# Substitutions in a minibinder against phosphatase NudJ

The target is phosphatase NudJ from Pseudomonadota.

Target sequence: MIWKPHTTVAAIVEQDGRFLLVEEETTDGIRLNQPAGHVENGESLLEAVIRETREETAYRFKPQSLLGIYHWRHPLKDITYLRFAFIGLADDHQPDQSLDDGIIRAVWMTPEEIRASQARHRSPQVLACVEHYLAGQHFPLHVITHL

Starting binder: NEEREEAIRALFVEGMKALGVSDLAIAWLFAQAKDKAAKKYGEGTEEFYKELLKEVLEFIEEVKSR

Predicted structure:
Amino acid sequence: MIWKPHTTVAAIVEQDGRFLLVEEETTDGIRLNQPAGHVENGESLLEAVIRETREETAYRFKPQSLLGIYHWRHPLKDITYLRFAFIGLADDHQPDQSLDDGIIRAVWMTPEEIRASQARHRSPQVLACVEHYLAGQHFPLHVITHL
Amino acid sequence: NEEREEAIRALFVEGMKALGVSDLAIAWLFAQAKDKAAKKYGEGTEEFYKELLKEVLEFIEEVKSR
């Protein structure tokens, strides 16, 4: 098997001072993350993040900019993640929609709540994305060319 | 007390940085060790500080063995 990094996408949504996160069951317990997941065969990065946000939160995600690209090697496991984090809007919530397997619920959390819950974050990428967003980091979507 | 926690944090930061672990990953792992120790013995107790030290040393050993 050829080693490859895990290519993932994440949605960074801030509305009224709160960020959209999900609670997910994992082998390490219940963890907080942005709506996020792997890019699937045949998807653009934008298609992936729109799909993951709908599946995990029942929101429509409208990407506006790229927050950043997060290259993270897990310190204890032989896993490397390459996350493309997108800033955007969430609307058209479908509260009766079933969420993806393992997703407990979508939640809206203040930065203070997120910082206080660091032990429950899925990875260091969760807090990094929030703090970079609050610092004003963003890049135009056109830095990504889908061919 | 807070001095003991900061001494343990400094030891963890130094050990993990020497192994090439990023500041963000170090903070994330320390938060997990602290939460685990606090759930087991209650934050601020003698047992909490002993457990926190044990947890961070275990993380250092795991990373060294990769």

Every structure and binding effect described here was computed, not measured.

## 1. A7E, F59L, R66Q

Binder Ala7 had no lasting contact, and Phe59 rested on target Leu76. The C-terminal Arg66 hydrogen-bonded to the target's 74–77 loop backbone but lay near its Arg73. The mutant was predicted to bind more tightly than the start and became the incumbent. Glu7 stayed free, Leu59 only grazed Leu76, and Gln66 kept Leu76 without the hydrogen bonds. Relief of charge repulsion may have outweighed the lost contacts.

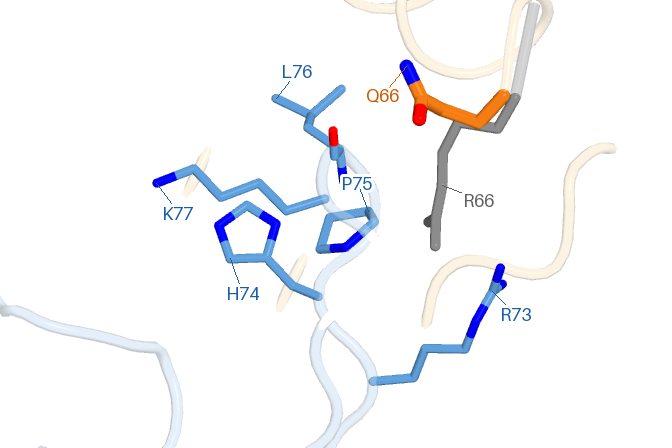
R66Q (old side chain gray, new orange) beside target residues Arg73 to Lys77 (blue). Here and below, any dashes link polar atoms that lie close in one sampled model; the description keeps to bonds found in a majority of the models.

## 2. A31L, Q32W, Q66V

Binder Ala31 lay against target Gln118 and Ala119, Gln32 against Ala119, and Gln66 against Leu76. In the prediction, this mutant behaved as a badly compromised binder. It could not be placed reliably, so its contacts were unknown. Two enlarged side chains may have crowded the target helix.

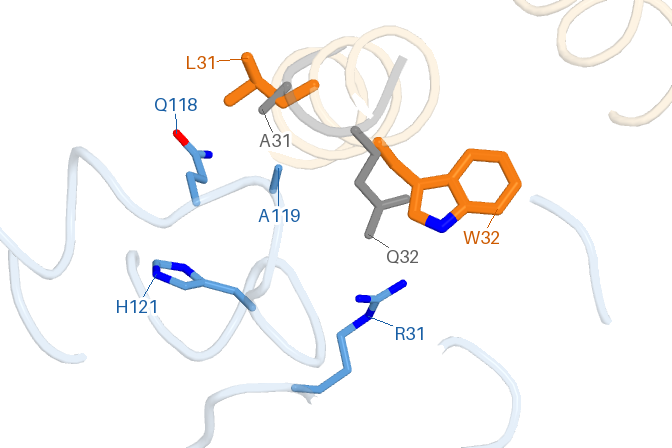
A31L and Q32W with target Arg31, Gln118, Ala119 and His121.

## 3. E2S, A25E, Q32K

Binder Glu2 was off the interface, Ala25 brushed target Trp72 and Pro124, and Gln32 met Ala119. The target was expected to be bound less well than by the incumbent. Glu25 hydrogen-bonded to Trp72 and Lys32 kept Ala119, but binder Val21 lost target Pro75. That loss or the added positive charge may have offset the new bond.

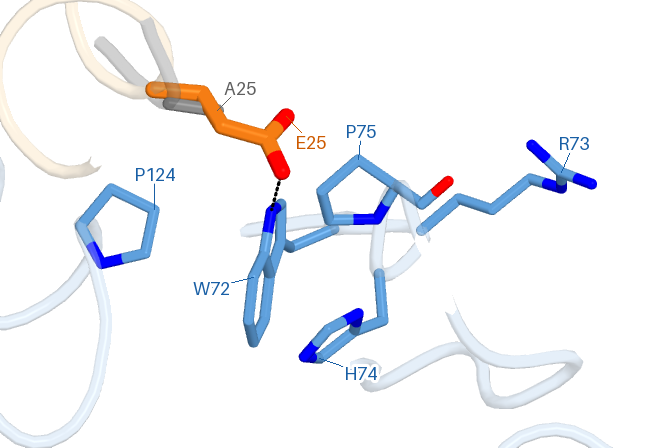
A25E with target Trp72, Pro75 and Pro124.

## 4. L29Y, Q32E, D35E

Binder Leu29 skimmed target Pro75 and Leu76, while Gln32 and Asp35 touched Ala119. Predicted binding fell steeply. Tyr29 hydrogen-bonded to Trp72, and both glutamates formed salt bridges with target Arg31. However, binder Val21, Val63 and Gln66 lost their hold on Pro75 or Leu76, suggesting a shift away from that loop.

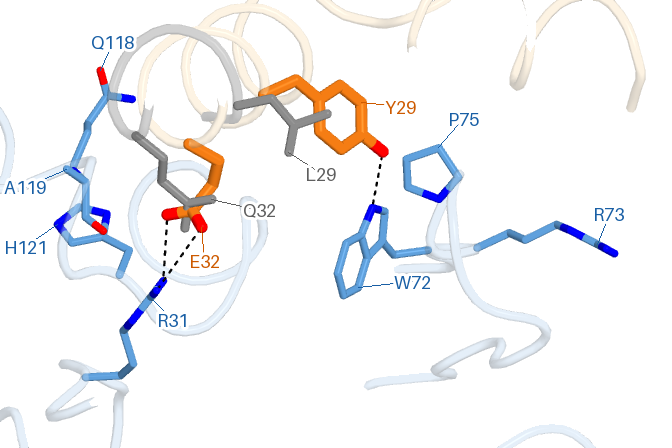
Q32E and L29Y with target Arg31, Trp72, Pro75 and Ala119.

## 5. A27V, E62Y, V63I

Binder Ala27 grazed target Gln118, Glu62 touched Leu76, and Val63 met Pro75 and Leu76. These substitutions were expected to weaken the complex greatly. Tyr62 hydrogen-bonded to the Leu76 backbone, but Ile63 only skimmed Pro75, and binder Val21 and Gln66 lost their contacts. The extra bulk may have unseated the loop.

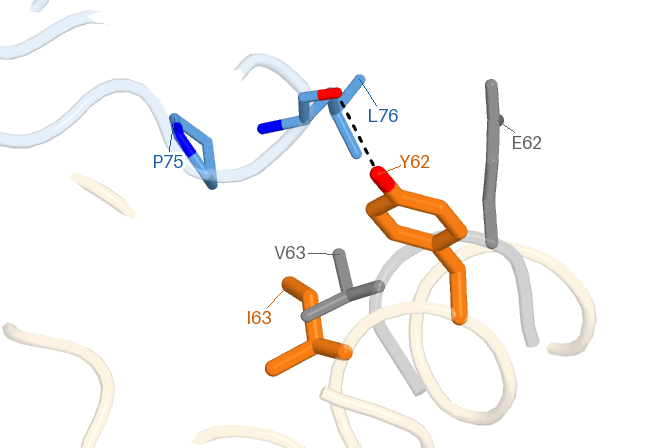
V63I and E62Y with target Pro75 and Leu76.

## 6. A27Y, A31I, Q66I

Binder Ala27 and Ala31 faced target Gln118, Ala31 also met Ala119, and Gln66 touched Leu76. The modelled complex showed severely impaired binding. All three new residues kept the same partners, and binder Gln32 gained a hydrogen bond to the Gln118 backbone. The contacts did not explain the decline.

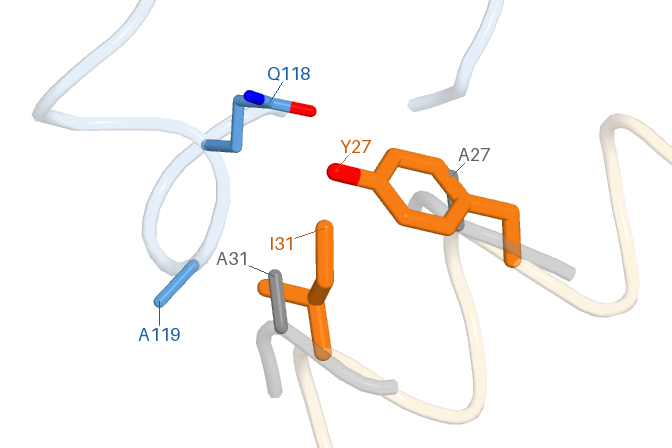
A31I and A27Y with target Gln118 and Ala119.

## 7. W28F, A31I, D35N

Binder Trp28 nestled against target Trp72, Arg122, Ser123 and Pro124 and hydrogen-bonded to the His121 backbone. Binder Ala31 and Asp35 touched Ala119. The mutant was predicted to be far looser than the incumbent, and no dependable complex emerged. Phenylalanine lacks the indole NH, making W28F a likely cause, especially as mutant 6 had found a position despite Ile31.

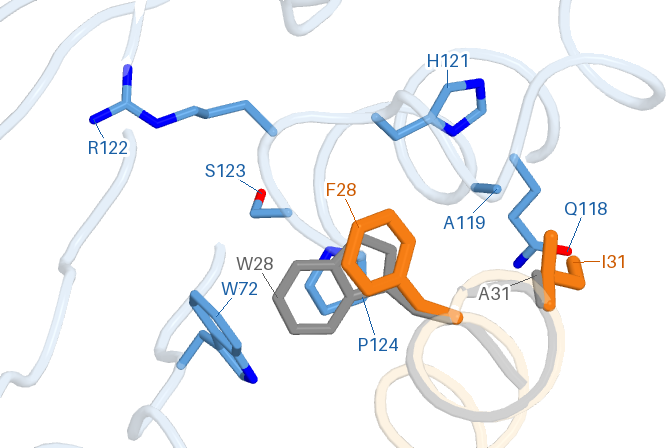
W28F and A31I, overlaid on the earlier pose, with target Trp72, Ala119 and His121 to Pro124.

## 8. V21L, A25E, D35E

Binder Val21 touched target Pro75, Ala25 brushed Trp72 and Pro124, and Asp35 met Ala119. This mutant behaved as an improved binder in the prediction and became the incumbent. Leu21 and Glu35 kept their predecessors' partners, Glu25 hydrogen-bonded to Trp72, and binder Leu24 settled against target Pro124 and Ala128. Unlike mutant 3, it gained the bond without losing Pro75, perhaps thanks to leucine's longer reach.

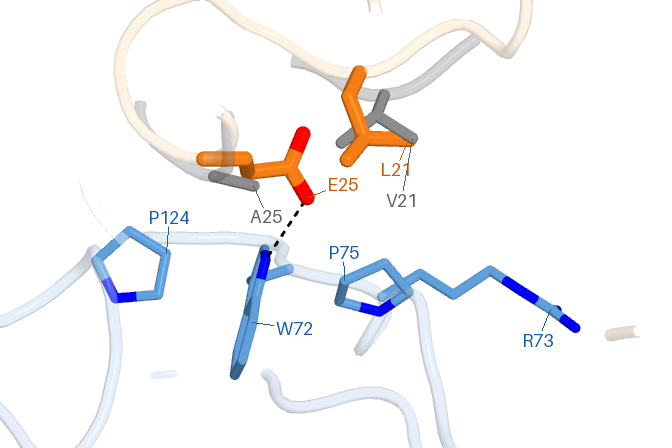
A25E and V21L with target Trp72, Arg73, Pro75 and Pro124.

## 9. L21V, E25A, L59F

These substitutions restored three starting residues. Binder Leu21 had touched target Pro75, Glu25 had bonded to Trp72, and Leu59 had grazed Leu76. The target was predicted to be bound less well than by the incumbent. Val21 kept Pro75 and Phe59 regained Leu76, but the Trp72 bond disappeared, as did binder Leu24's contact with target Pro124. Those two interactions probably contributed to the previous gain.

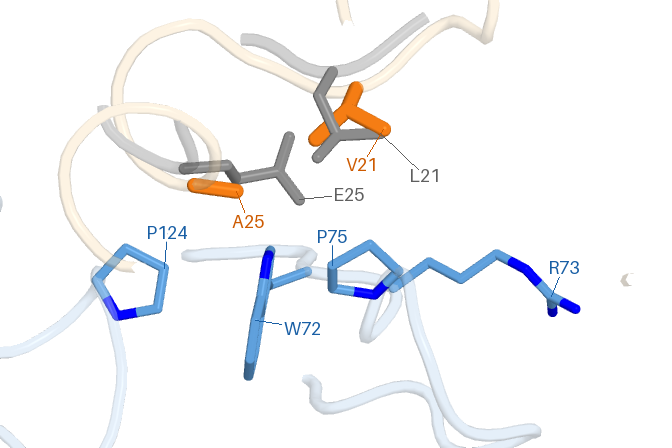
E25A and L21V with target Trp72, Arg73, Pro75 and Pro124.

## 10. A27Y, V63F, Q66L

Binder Ala27 skimmed target Gln118, while Val63 and Gln66 rested on Leu76. Computed binding dropped sharply. Phe63 covered Pro75 and Leu76, but Leu66 only brushed Pro75, and binder Leu21 and Leu24 lost Pro75 and Pro124 respectively. The ring at 63 may have levered the binder out of position.

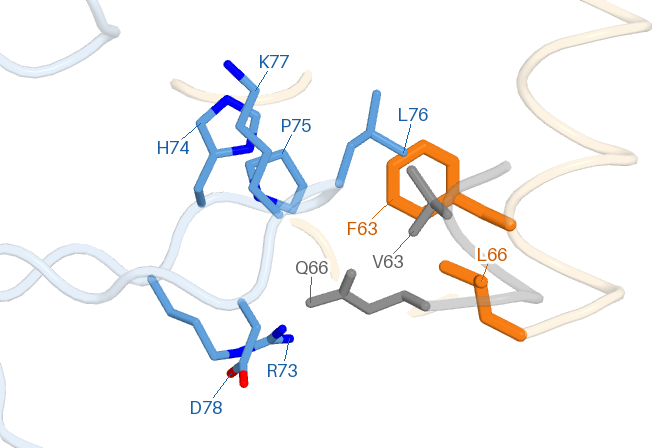
V63F and Q66L with target Arg73 to Asp78.

## 11. K36A, E58K, V63A

Binder Lys36 and Glu58 had no lasting target contact, and Val63 touched target Leu76. The substitutions were expected to leave binding about unchanged, and the incumbent stayed. Ala63 only grazed the loop, but binder Gln66 hydrogen-bonded to the Leu76 backbone and reached target Lys77, possibly compensating.

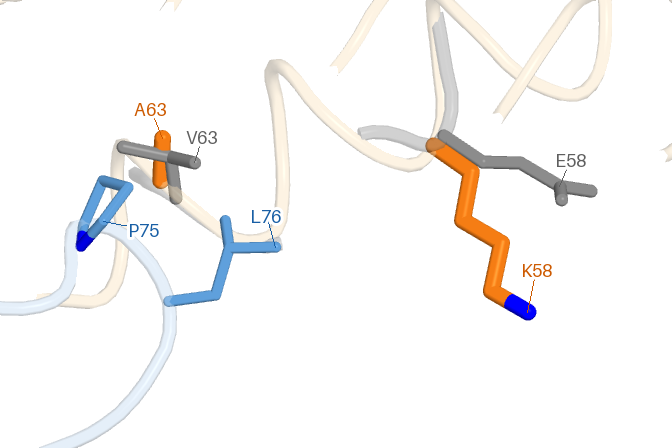
V63A and E58K with target Pro75 and Leu76.

## 12. K39A, E51Q, V63A

Binder Lys39 and Glu51 were off the interface, while Val63 met target Leu76. The modelled complex showed essentially unchanged binding and was not carried forward. Binder Gln66 made the same new contacts as in mutant 11, suggesting that the shared V63A let it approach the loop.

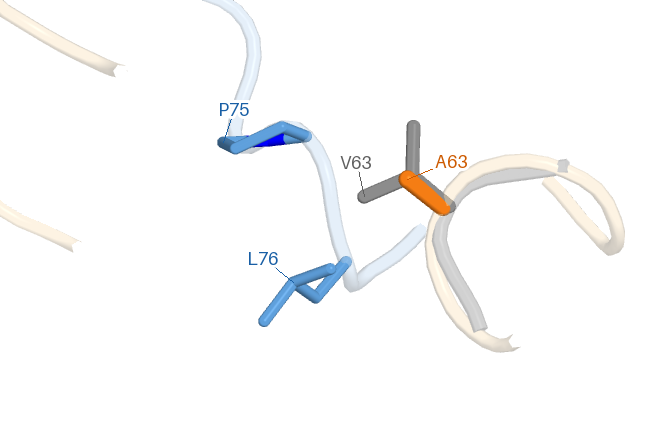
V63A with target Pro75 and Leu76.

## 13. W28S, E62L, Q66E

Binder Trp28 bridged target Trp72 and residues 121–124, while Glu62 and Gln66 touched Leu76. Predicted binding was much looser than the incumbent's, with no trustworthy placement. Serine is probably far too small to fill the space left by the indole.

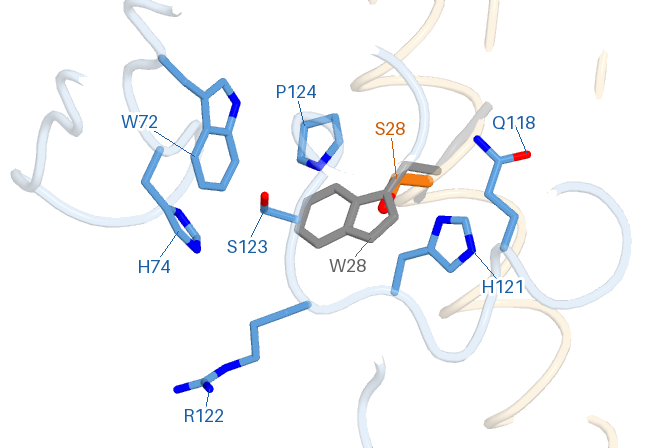
W28S with target Trp72 and His121 to Pro124.

## 14. W28M, Q32W, V63Y

Binder Trp28 lay between target Trp72 and residues 121–124, Gln32 met Ala119, and Val63 met Leu76. The mutant was predicted to be a heavily compromised binder, and its position remained uncertain. Methionine offers neither a flat ring nor a side-chain hydrogen-bond donor, though the two added aromatics could also have interfered.

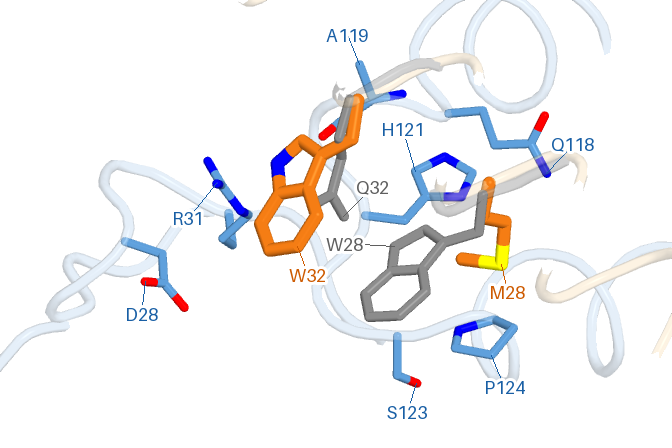
W28M and Q32W, overlaid on the earlier pose, with target Arg31, Ala119, His121 and Pro124.

## 15. L21V, E35R, Q66R

Binder Leu21, Glu35 and Gln66 touched target Pro75, Ala119 and Leu76 respectively. The target was expected to be bound far less well than by the incumbent. Val21 lost contact, binder Arg35 sat against target Arg31, and binder Arg66 against target Arg73. Repulsion at both sites was a plausible cause, consistent with mutant 1.

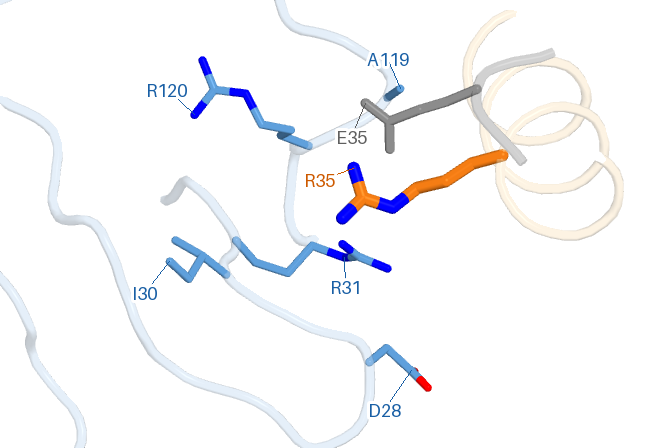
E35R with target Asp28, Arg31, Ala119 and Arg120.

## 16. W28F, Q32D, V63A

Binder Trp28 bonded to the target's His121 backbone, Gln32 touched Ala119, and Val63 touched Leu76. Predicted binding declined drastically, and the mutant could not be positioned with confidence. V63A had been tolerated twice, so suspicion fell on Q32D and, after mutant 7, especially on W28F.

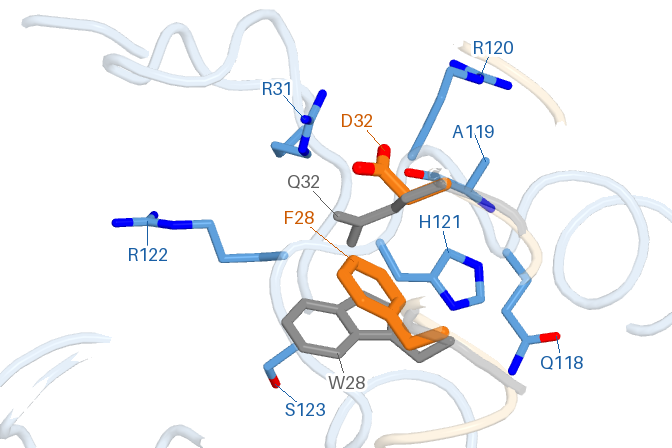
W28F and Q32D, overlaid on the earlier pose, with target Arg31 and Gln118 to Ser123.

## 17. L24V, Q32R, E35G

Binder Leu24 rested on target Pro124 and Ala128, and Gln32 and Glu35 on Ala119. The substitutions were expected to weaken the complex. Val24 and Gly35 only skimmed their partners, and binder Leu21 and Ala31 each lost a contact. Arg32 formed a salt bridge with target Asp28 but lay near target Arg31. Thinner packing and repulsion probably outweighed the bridge.

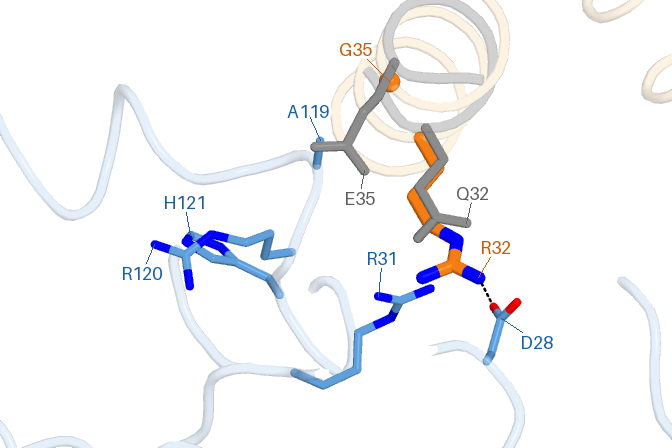
Q32R and E35G with target Asp28, Arg31 and Ala119.

## 18. E25W, A31G, L59A

Binder Glu25 bonded to target Trp72, Ala31 met Gln118 and Ala119, and Leu59 grazed Leu76. The modelled complex showed greatly impaired binding. Trp25 spread over target residues 72–75 and Pro124 without the hydrogen bond. Gly31 scarcely reached Ala119, and binder Gln32 and Glu35 turned toward target Arg31. The lost bond and a glycine-loosened helix may both have contributed.

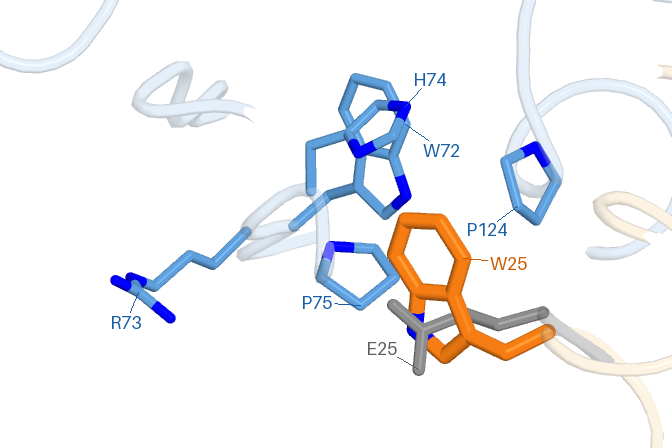
E25W with target Trp72 to Pro75 and Pro124.

## The final design

Mutant 8 was the best overall, carrying A7E, V21L, A25E, D35E, F59L and R66Q. It was predicted to bind better than the start, through a confidently modelled interface.

Final binder: NEEREEEIRALFVEGMKALGLSDLEIAWLFAQAKEKAAKKYGEGTEEFYKELLKEVLELIEEVKSQ

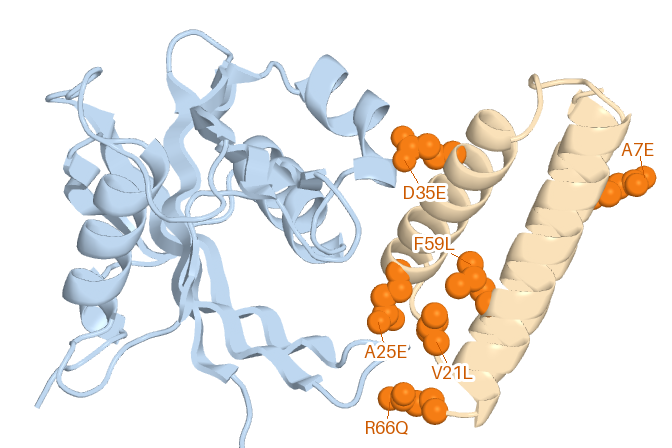
The final complex, with the target pale blue, the binder pale orange and side chains that differ from the start as orange spheres.

## What the predictions favor

Because substitutions always came in threes, preferences at single positions are inferences. The clearest was for binder Trp28, set against target Trp72 and residues 122–124 and bonded to the His121 backbone. No mutant lacking it could be placed reliably. Around it, the predictions favored binder Glu25 as a hydrogen-bond partner for target Trp72, with Leu21 on target Pro75 and Leu24 on target Pro124 and Ala128.

Facing target Gln118 and Ala119, the best design kept a small Ala31 alongside polar Gln32 and Glu35. At target Leu76 it used Glu62, Val63 and an uncharged Gln66, with alanine tolerated at 63.

The predictions argued against larger side chains at binder positions 27, 31 and 63, tryptophan at 32, and positive charge near target Arg31 or Arg73. New salt bridges and broader contacts did not raise predicted binding when the existing hold on target Pro75, Leu76 or Ala119 slipped.